# Redesigning an antibody Fv against a bacterial nucleotidyltransferase

The starting design is an antibody Fv of 227 residues, modelled on a largely helical face of a bacterial nucleotidyltransferase. All structures and binding outcomes here are computed, and none has been tested by experiment.

Target: MNPKKRDNFLKALDSLEEAIALPIENQRDIAGIIKNFEFVYELGWKFLKAYLEDQGMESGSPKDVLTKAFQSKIINDEKIWLEIIQARNLSVHTYDRELAEKLVSNIKNDYMNSFRELKNIH

Starting design: VH: QVQLQQSGAELVKPGASVKISCKASGYTFTNYYINWVKQRPGKGLEWIGQIDLGDGDTNYNGKFKGKATLTADKSSSTAYMQFSSLTSEDSAVYFCARSRYFNDAFFDYWGQGTTLTVSS VL: DIQMTQTTSSLSASLGDRVSISCRASQDILDAVNWYQQKPDGTVKLLIHYATYLHSGVPSRFSGSGFGTDYSLTITNLEQEDIATYFCQQSDDYPYTFGAGTKLEIK

Numbering runs sequentially along each chain. Binder residues carry VH or VL, and unprefixed residues belong to the target.

In CDR-H2, VH D52 and VH D55 form salt bridges with K46, VH D57 pairs with K5, and VH N59 hydrogen-bonds to K49. VH Y33 bonds to E42. CDR-H3 lies across E38, F39, Y41, E42, R88 and N89, with VH R100 near the like-charged K35. VL H49, VL Y50 and VL Y53 gather around H93. In CDR-L3, VL D92 pairs with K63, VL D93 bonds to S61, and VL Y94 rests on G60 and S61.

Each variant is built on the best design so far, the incumbent.

## 1. VH Y101F + VH D104S

When these changes enter the incumbent, predicted binding is essentially unchanged. In CDR-H3, VH F101 keeps the tyrosine's contact with E42 but loses F39. VH S104 stays against N89 and adds a hydrogen bond to it. Gain and loss may cancel, and the starting design stays.

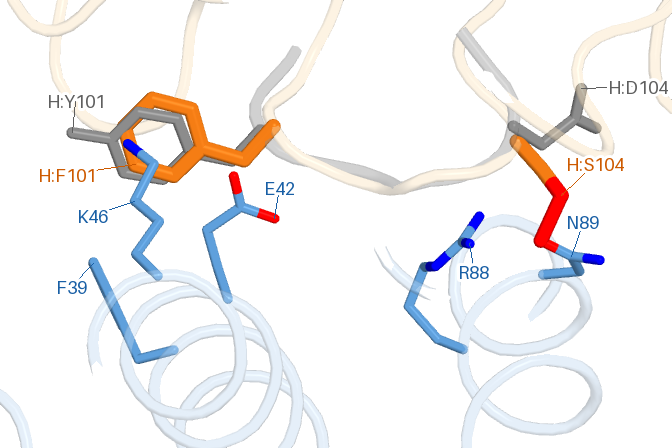
VH Y101F + VH D104S near F39, E42 and N89, with old side chains gray, new ones orange and target residues blue. These views use one predicted model apiece and draw its polar contacts as dashes; the text goes by what most predictions agree on, which may be fewer bonds.

## 2. VH D57Y

Benchmarked against the incumbent, VH D57Y ranks lower for predicted binding. The tyrosine lies against W45, K46 and K49, but the K5 salt bridge disappears, as does the bond from VH N59 to K49. Among these lysines, a negative charge seems worth more than aromatic packing.

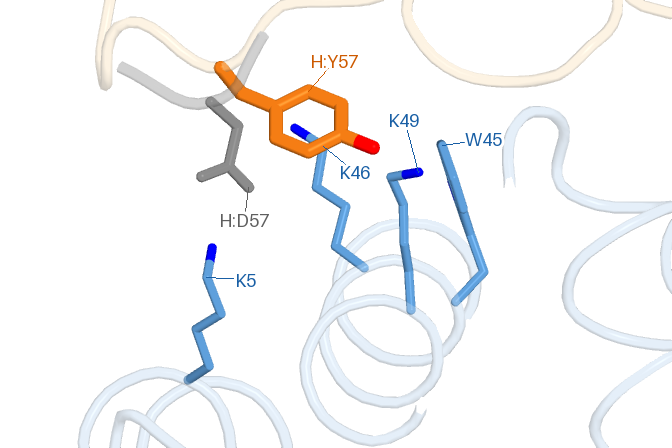
VH D57Y with K5, W45, K46 and K49.

## 3. VH D57G + VH N59R

If this pair goes ahead, the incumbent is expected to be by far the better binder. The variant cannot be placed reliably, so its contacts are unknown. Removing the acid that pairs with K5 while putting an arginine in place of K49's partner plausibly makes CDR-H2 too positive for this patch.

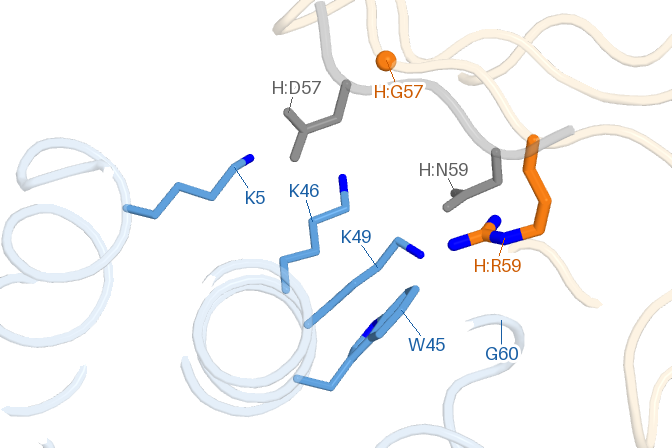
VH D57G + VH N59R with K5, K46 and K49.

## 4. VH Y33W + VL Y94R

With these changes introduced, predicted affinity falls sharply. The original tyrosines bond to E42 and cover G60 and S61, respectively, and no trustworthy arrangement emerges for their replacements. Tryptophan lacks the hydroxyl, and arginine brings positive charge toward a lysine-rich surface; either could contribute.

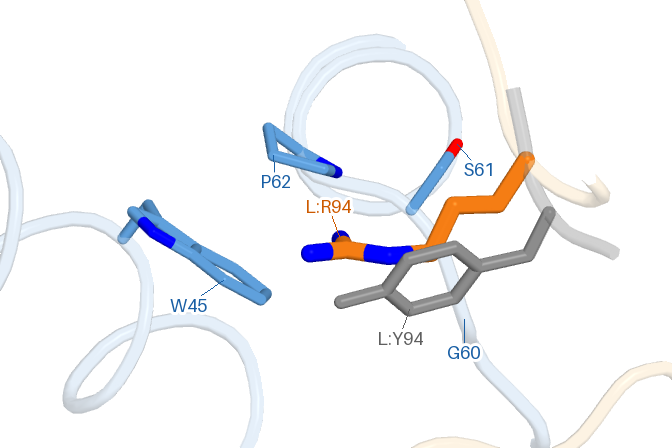
VL Y94R with W45, G60, S61 and P62.

## 5. VH Y33E + VH F102L + VL Y94L

When these three enter the incumbent, modelled binding weakens. VH E33 gains a salt bridge to K46 but faces E42 with a like charge instead of a hydrogen bond. VH L102 leaves E38 and R88 for W45 and a backbone bond to E42, while VL L94 only grazes G60 and S61. Repulsion and reduced aromatic surface may outweigh the new contacts.

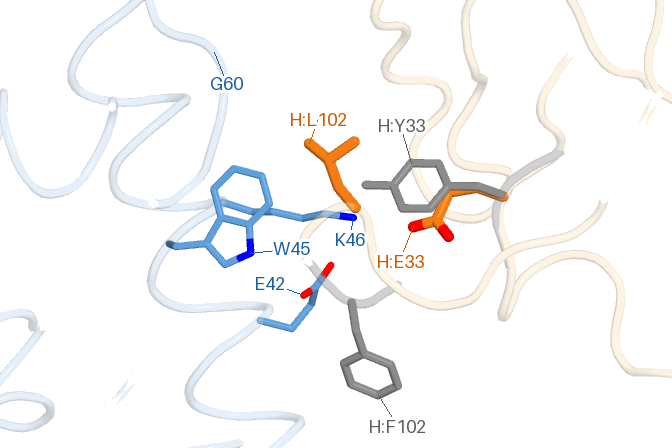
VH F102L + VH Y33E near E42, W45 and K46, with the old binder laid onto the new pose.

## 6. VL D31N

Compared with the incumbent, VL D31N ranks higher for predicted binding and takes its place. Neither side chain at this CDR-L1 position holds a steady target contact. Elsewhere, VH D104 and VH F106 settle against H93 and VL H49 hydrogen-bonds to it, while VH Y101 leaves F39. The benefit of removing the charge appears indirect, and the contacts do not show how it arises.

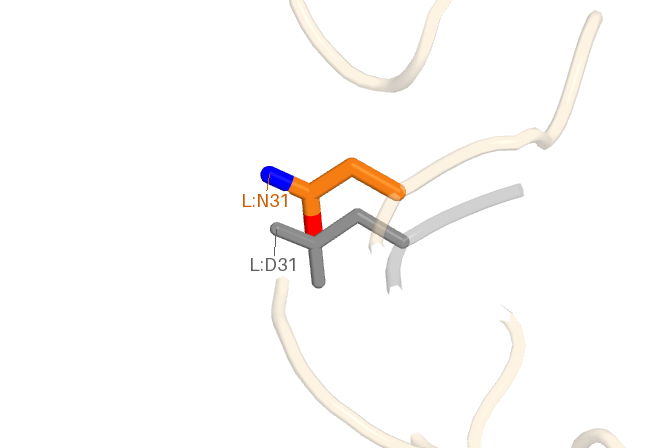
VL D31N, with no target residue close enough to draw.

## 7. VL L30Y + VL Y94W

If this pair goes ahead, the incumbent is predicted to be outperformed, so both changes are kept. VL Y30, like the leucine, only brushes K63 and Q86. VL W94 covers K49, S61 and P62, where the tyrosine covers G60 and S61. VH D104 also gains a salt bridge to R88 and trades a hydrogen bond to H93 for one to N89. The broader indole may suit the loop around P62, although neither change is tested alone.

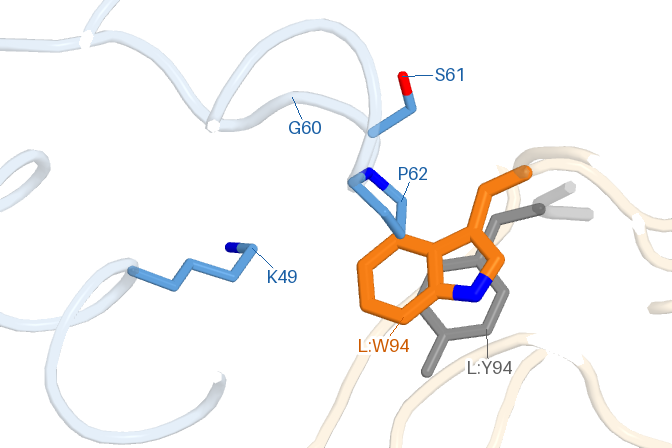
VL Y94W with K49, G60, S61 and P62.

## 8. VH G54F + VH R100F + VH Y101R

With these changes introduced, computed affinity falls. In the incumbent, VH Y101 now bonds to E38 and nestles against R88 and V92; the arginine instead sits near the positive K46. VH F100 sheds the like-charge approach to K35 but scarcely reaches E38, and VH F54 finds no steady partner. The pose shifts and VH D55 loses K46, which may add to the cost.

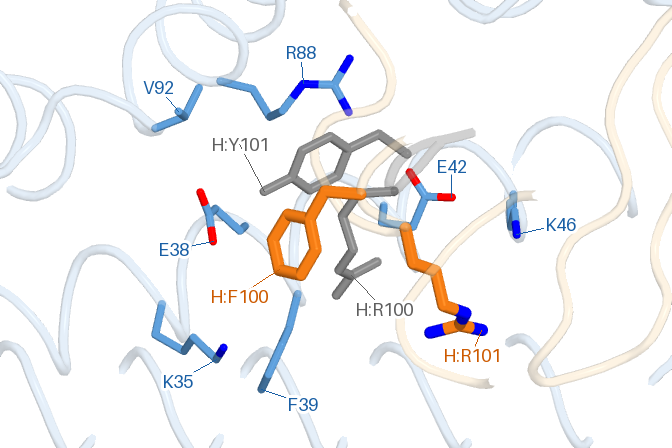
VH Y101R + VH R100F with K35, E38, K46, R88 and V92.

## 9. VH N103I + VL Y50L

When this pair enters the incumbent, predicted binding is greatly weakened. VH N103 bonds to Y41 and touches P62, whereas isoleucine, with no polar side-chain group, merely skims R88. VL L50 keeps the tyrosine's contacts with N89 and L90. Since VH Y101 also loses its bond to E38, a disturbed CDR-H3 is a plausible cause, though unproven.

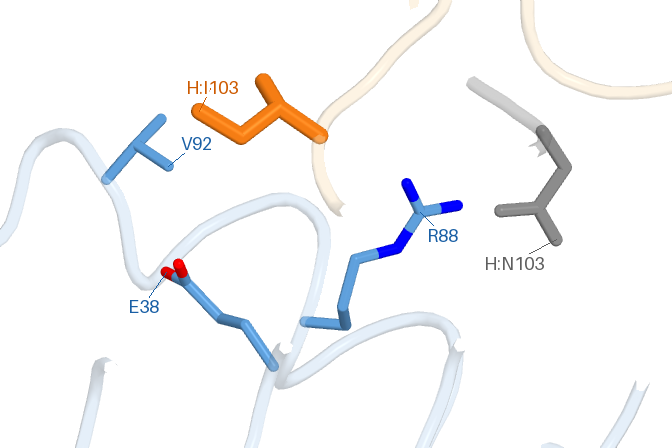
VH N103I near E38, R88 and V92, with the old binder laid onto the new pose.

## 10. VH Y101W + VL H49Y + VL W94T

Benchmarked against the incumbent, this variant ranks far lower for predicted binding. It yields no dependable pose. The changes strike separate anchors: VH Y101 at E38, the framework residue VL H49 at N89 and H93, and VL W94 at K49, S61 and P62. Enlarging the first two and shrinking the third may spoil the fit.

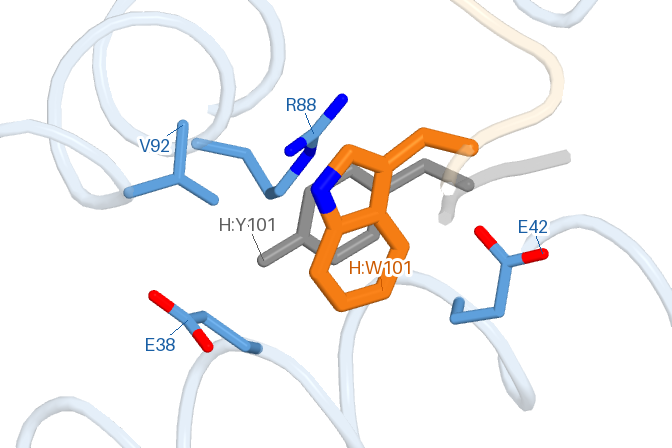
VH Y101W with E38, E42, R88 and V92.

## 11. VH D57S + VH Y101F + VL D93S

If these changes go ahead, the incumbent is expected to remain much the better binder. VH S57 gives up salt bridges to K5 and K46, and VL S93 loses hydrogen bonds to S61 and the K63 backbone. In a shifted pose, VH F101 exchanges the E38 bond for contact with E42 and a backbone bond to R88. A new bridge from VH K65 to E58 apparently cannot offset these polar losses.

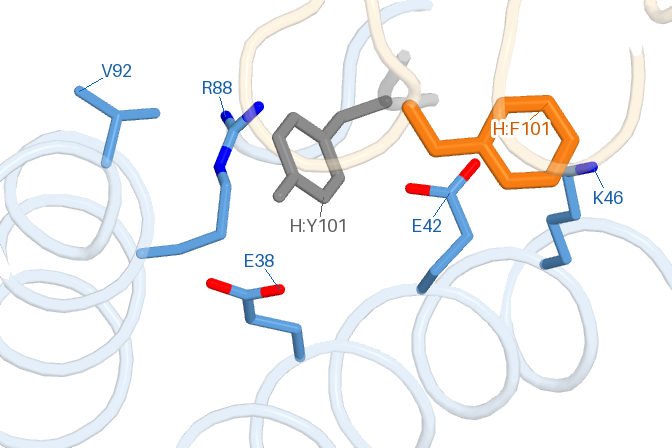
VH Y101F with E38, E42, R88 and V92.

## 12. VL A32V

With VL A32V introduced, predicted affinity drops. The CDR-L1 alanine has no steady target contact, and valine only just reaches N89. Yet the pose shifts, and VH Y101 loses its bond to E38 and its contact with R88. The branched side chain may be too bulky for the incumbent's arrangement.

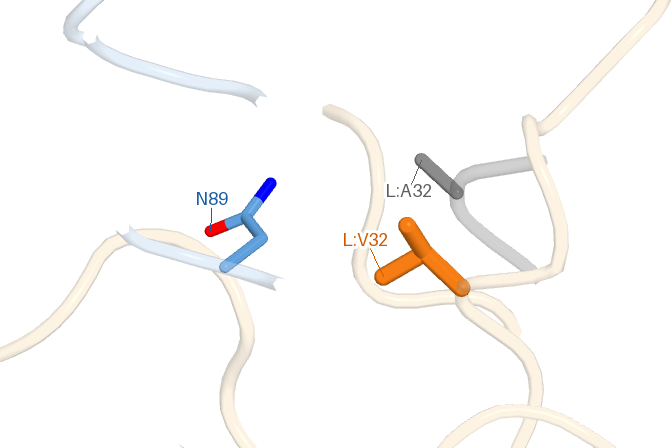
VL A32V beside N89.

## 13. VH D57Y + VL Y53M + VL W94V

When these three enter the incumbent, modelled binding weakens severely. The complex is too uncertain for new contacts to be read. The variant removes the acid serving K5 and K46, the ring against L90 and H93, and the indole over P62. VH D57Y is already unfavorable alone in variant 2, but its share here is unknown.

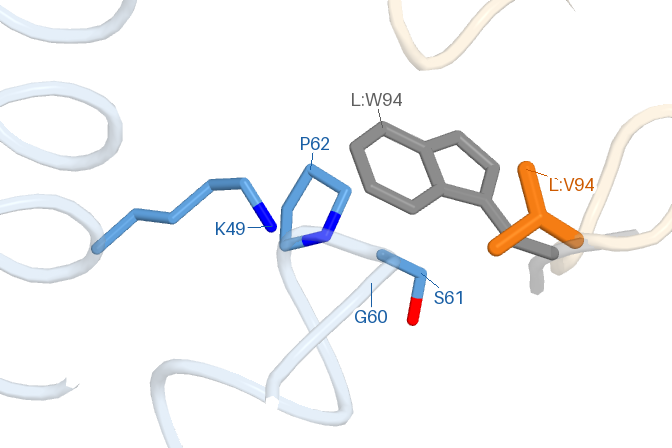
VL W94V with K49, G60, S61 and P62.

## 14. VH Y33M + VH D55N

Set against the incumbent, this pair ranks far lower for predicted binding. VH M33 loses the hydrogen bond to E42, VH N55 loses the salt bridge to K46, and neither finds another steady partner. Asparagine keeps roughly the aspartate's shape, so charge may be what matters there, though the lost hydroxyl could equally be responsible.

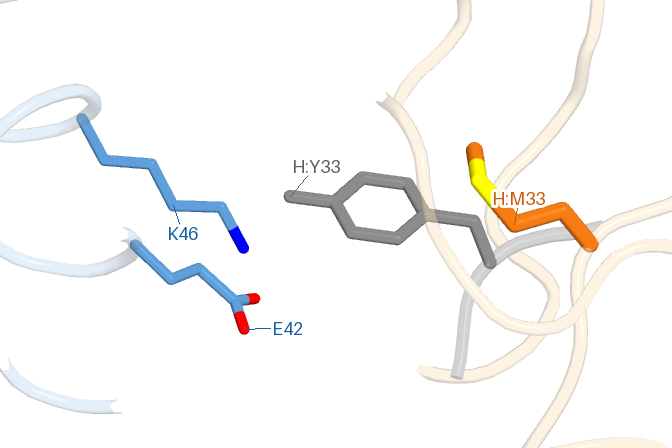
VH Y33M with E42 and K46.

## 15. VH Y33H + VH Y101D

If this pair goes ahead, the incumbent is predicted to stay the better binder. The shorter VH H33 no longer holds E42. VH D101 stays against R88 and V92 and forms a salt bridge with R88, but loses E38. Meanwhile VH D104 loses its own bridge to R88, so the new pairing looks like an exchange with little net gain.

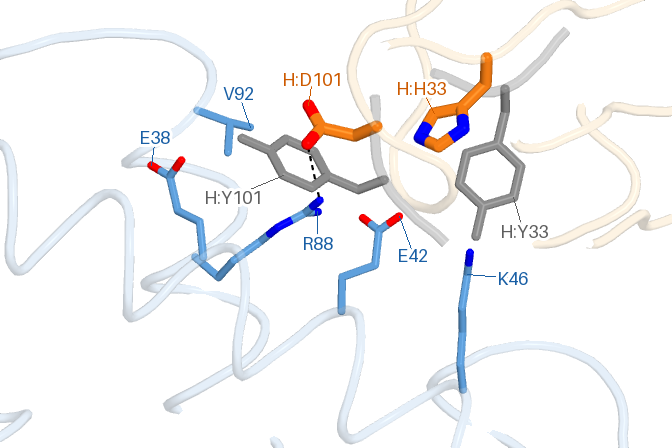
VH Y101D + VH Y33H with E38, E42, R88 and V92.

## 16. VH D104P

With VH D104P introduced, computed affinity falls. The aspartate bonds to Y41 and N89 and pairs with R88, whereas proline makes only glancing contact with E42 and R88. The pose shifts and VH D55 loses K46. Proline removes the polar group and restricts the backbone, seemingly without enough compensation.

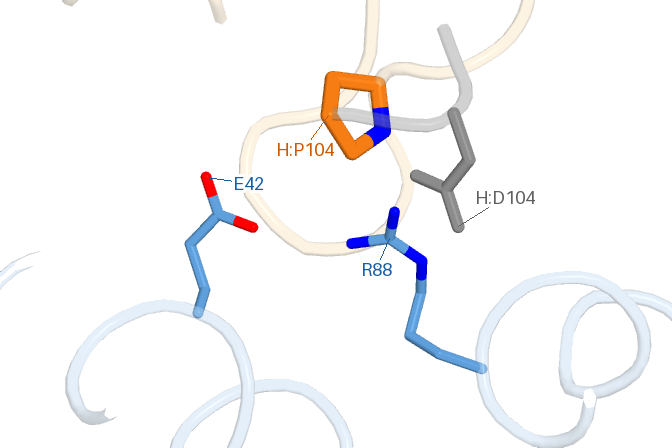
VH D104P near E42 and R88, with the old binder laid onto the new pose.

## 17. VH Y101R + VH D104P + VH A105T

When these three enter the incumbent, predicted binding improves, and all are kept. The old bonds of VH Y101 and VH D104 vanish. VH R101 only brushes E42, VH P104 skims E42 and R88, and VH T105 edges toward R88 and N89, where alanine has no steady contact.

The pose shifts, however: VH F102 settles on E38 and F39, VH Y33 gains a bond to K46, and VH R100 moves away from K35. A reshaped CDR-H3 probably places these unchanged residues better. The proline is unfavorable alone and the arginine appears in the weaker variant 8, but the threonine is never isolated, so the credit belongs to the combination.

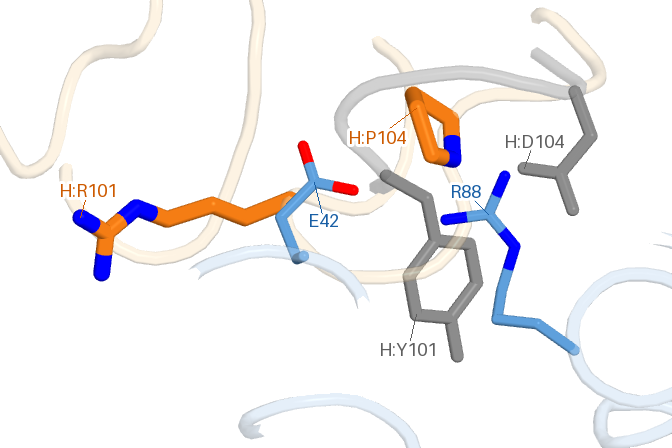
VH D104P + VH Y101R near E42 and R88, with the old binder laid onto the new pose.

## The resulting design and what the target wants

Variant 17 is the overall best, with a confidently modelled interface and predicted binding far better than the start. It carries VH Y101R + VH D104P + VH A105T and VL L30Y + VL D31N + VL Y94W.

Final design: VH: QVQLQQSGAELVKPGASVKISCKASGYTFTNYYINWVKQRPGKGLEWIGQIDLGDGDTNYNGKFKGKATLTADKSSSTAYMQFSSLTSEDSAVYFCARSRRFNPTFFDYWGQGTTLTVSS VL: DIQMTQTTSSLSASLGDRVSISCRASQDIYNAVNWYQQKPDGTVKLLIHYATYLHSGVPSRFSGSGFGTDYSLTITNLEQEDIATYFCQQSDDWPYTFGAGTKLEIK

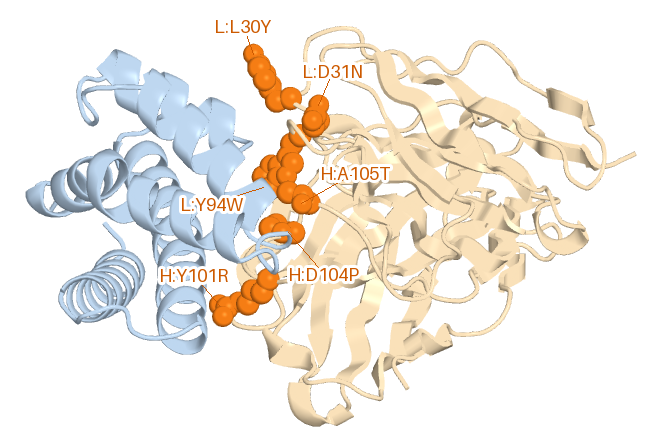
The final complex, with the target pale blue, the binder pale orange and side chains that differ from the start as orange spheres.

The predictions favor acids facing the target's lysines: VH D52, VH D55 and VH D57 around K46, VH D57 also at K5, and VL D92 and VL D93 by K63. They also favor keeping VH Y33, which bonds to E42 and K46, although its replacements are only tested alongside other changes.

Aromatic side chains supply much of the modelled packing. VL W94 covers W45 and G60 to P62, VL Y30 meets Q86, and VL H49, VL Y50 and VL Y53 line N89, L90 and H93. In CDR-H3, the favored shape puts VH F102 on E38, F39 and E42 and VH F106 on V92. It also lets VH R100 pair with E38 and the polar VH N103 bond to the backbone of R88 and N89.

The predictions prefer neutral asparagine to aspartate at VL 31. They argue against stripping acids from CDR-H2, adding positive charge near the lysines, enlarging VL A32, or making VL 94 non-aromatic. CDR-H3 changes are best judged together, since one that lowers predicted binding alone can belong to a combination that raises it.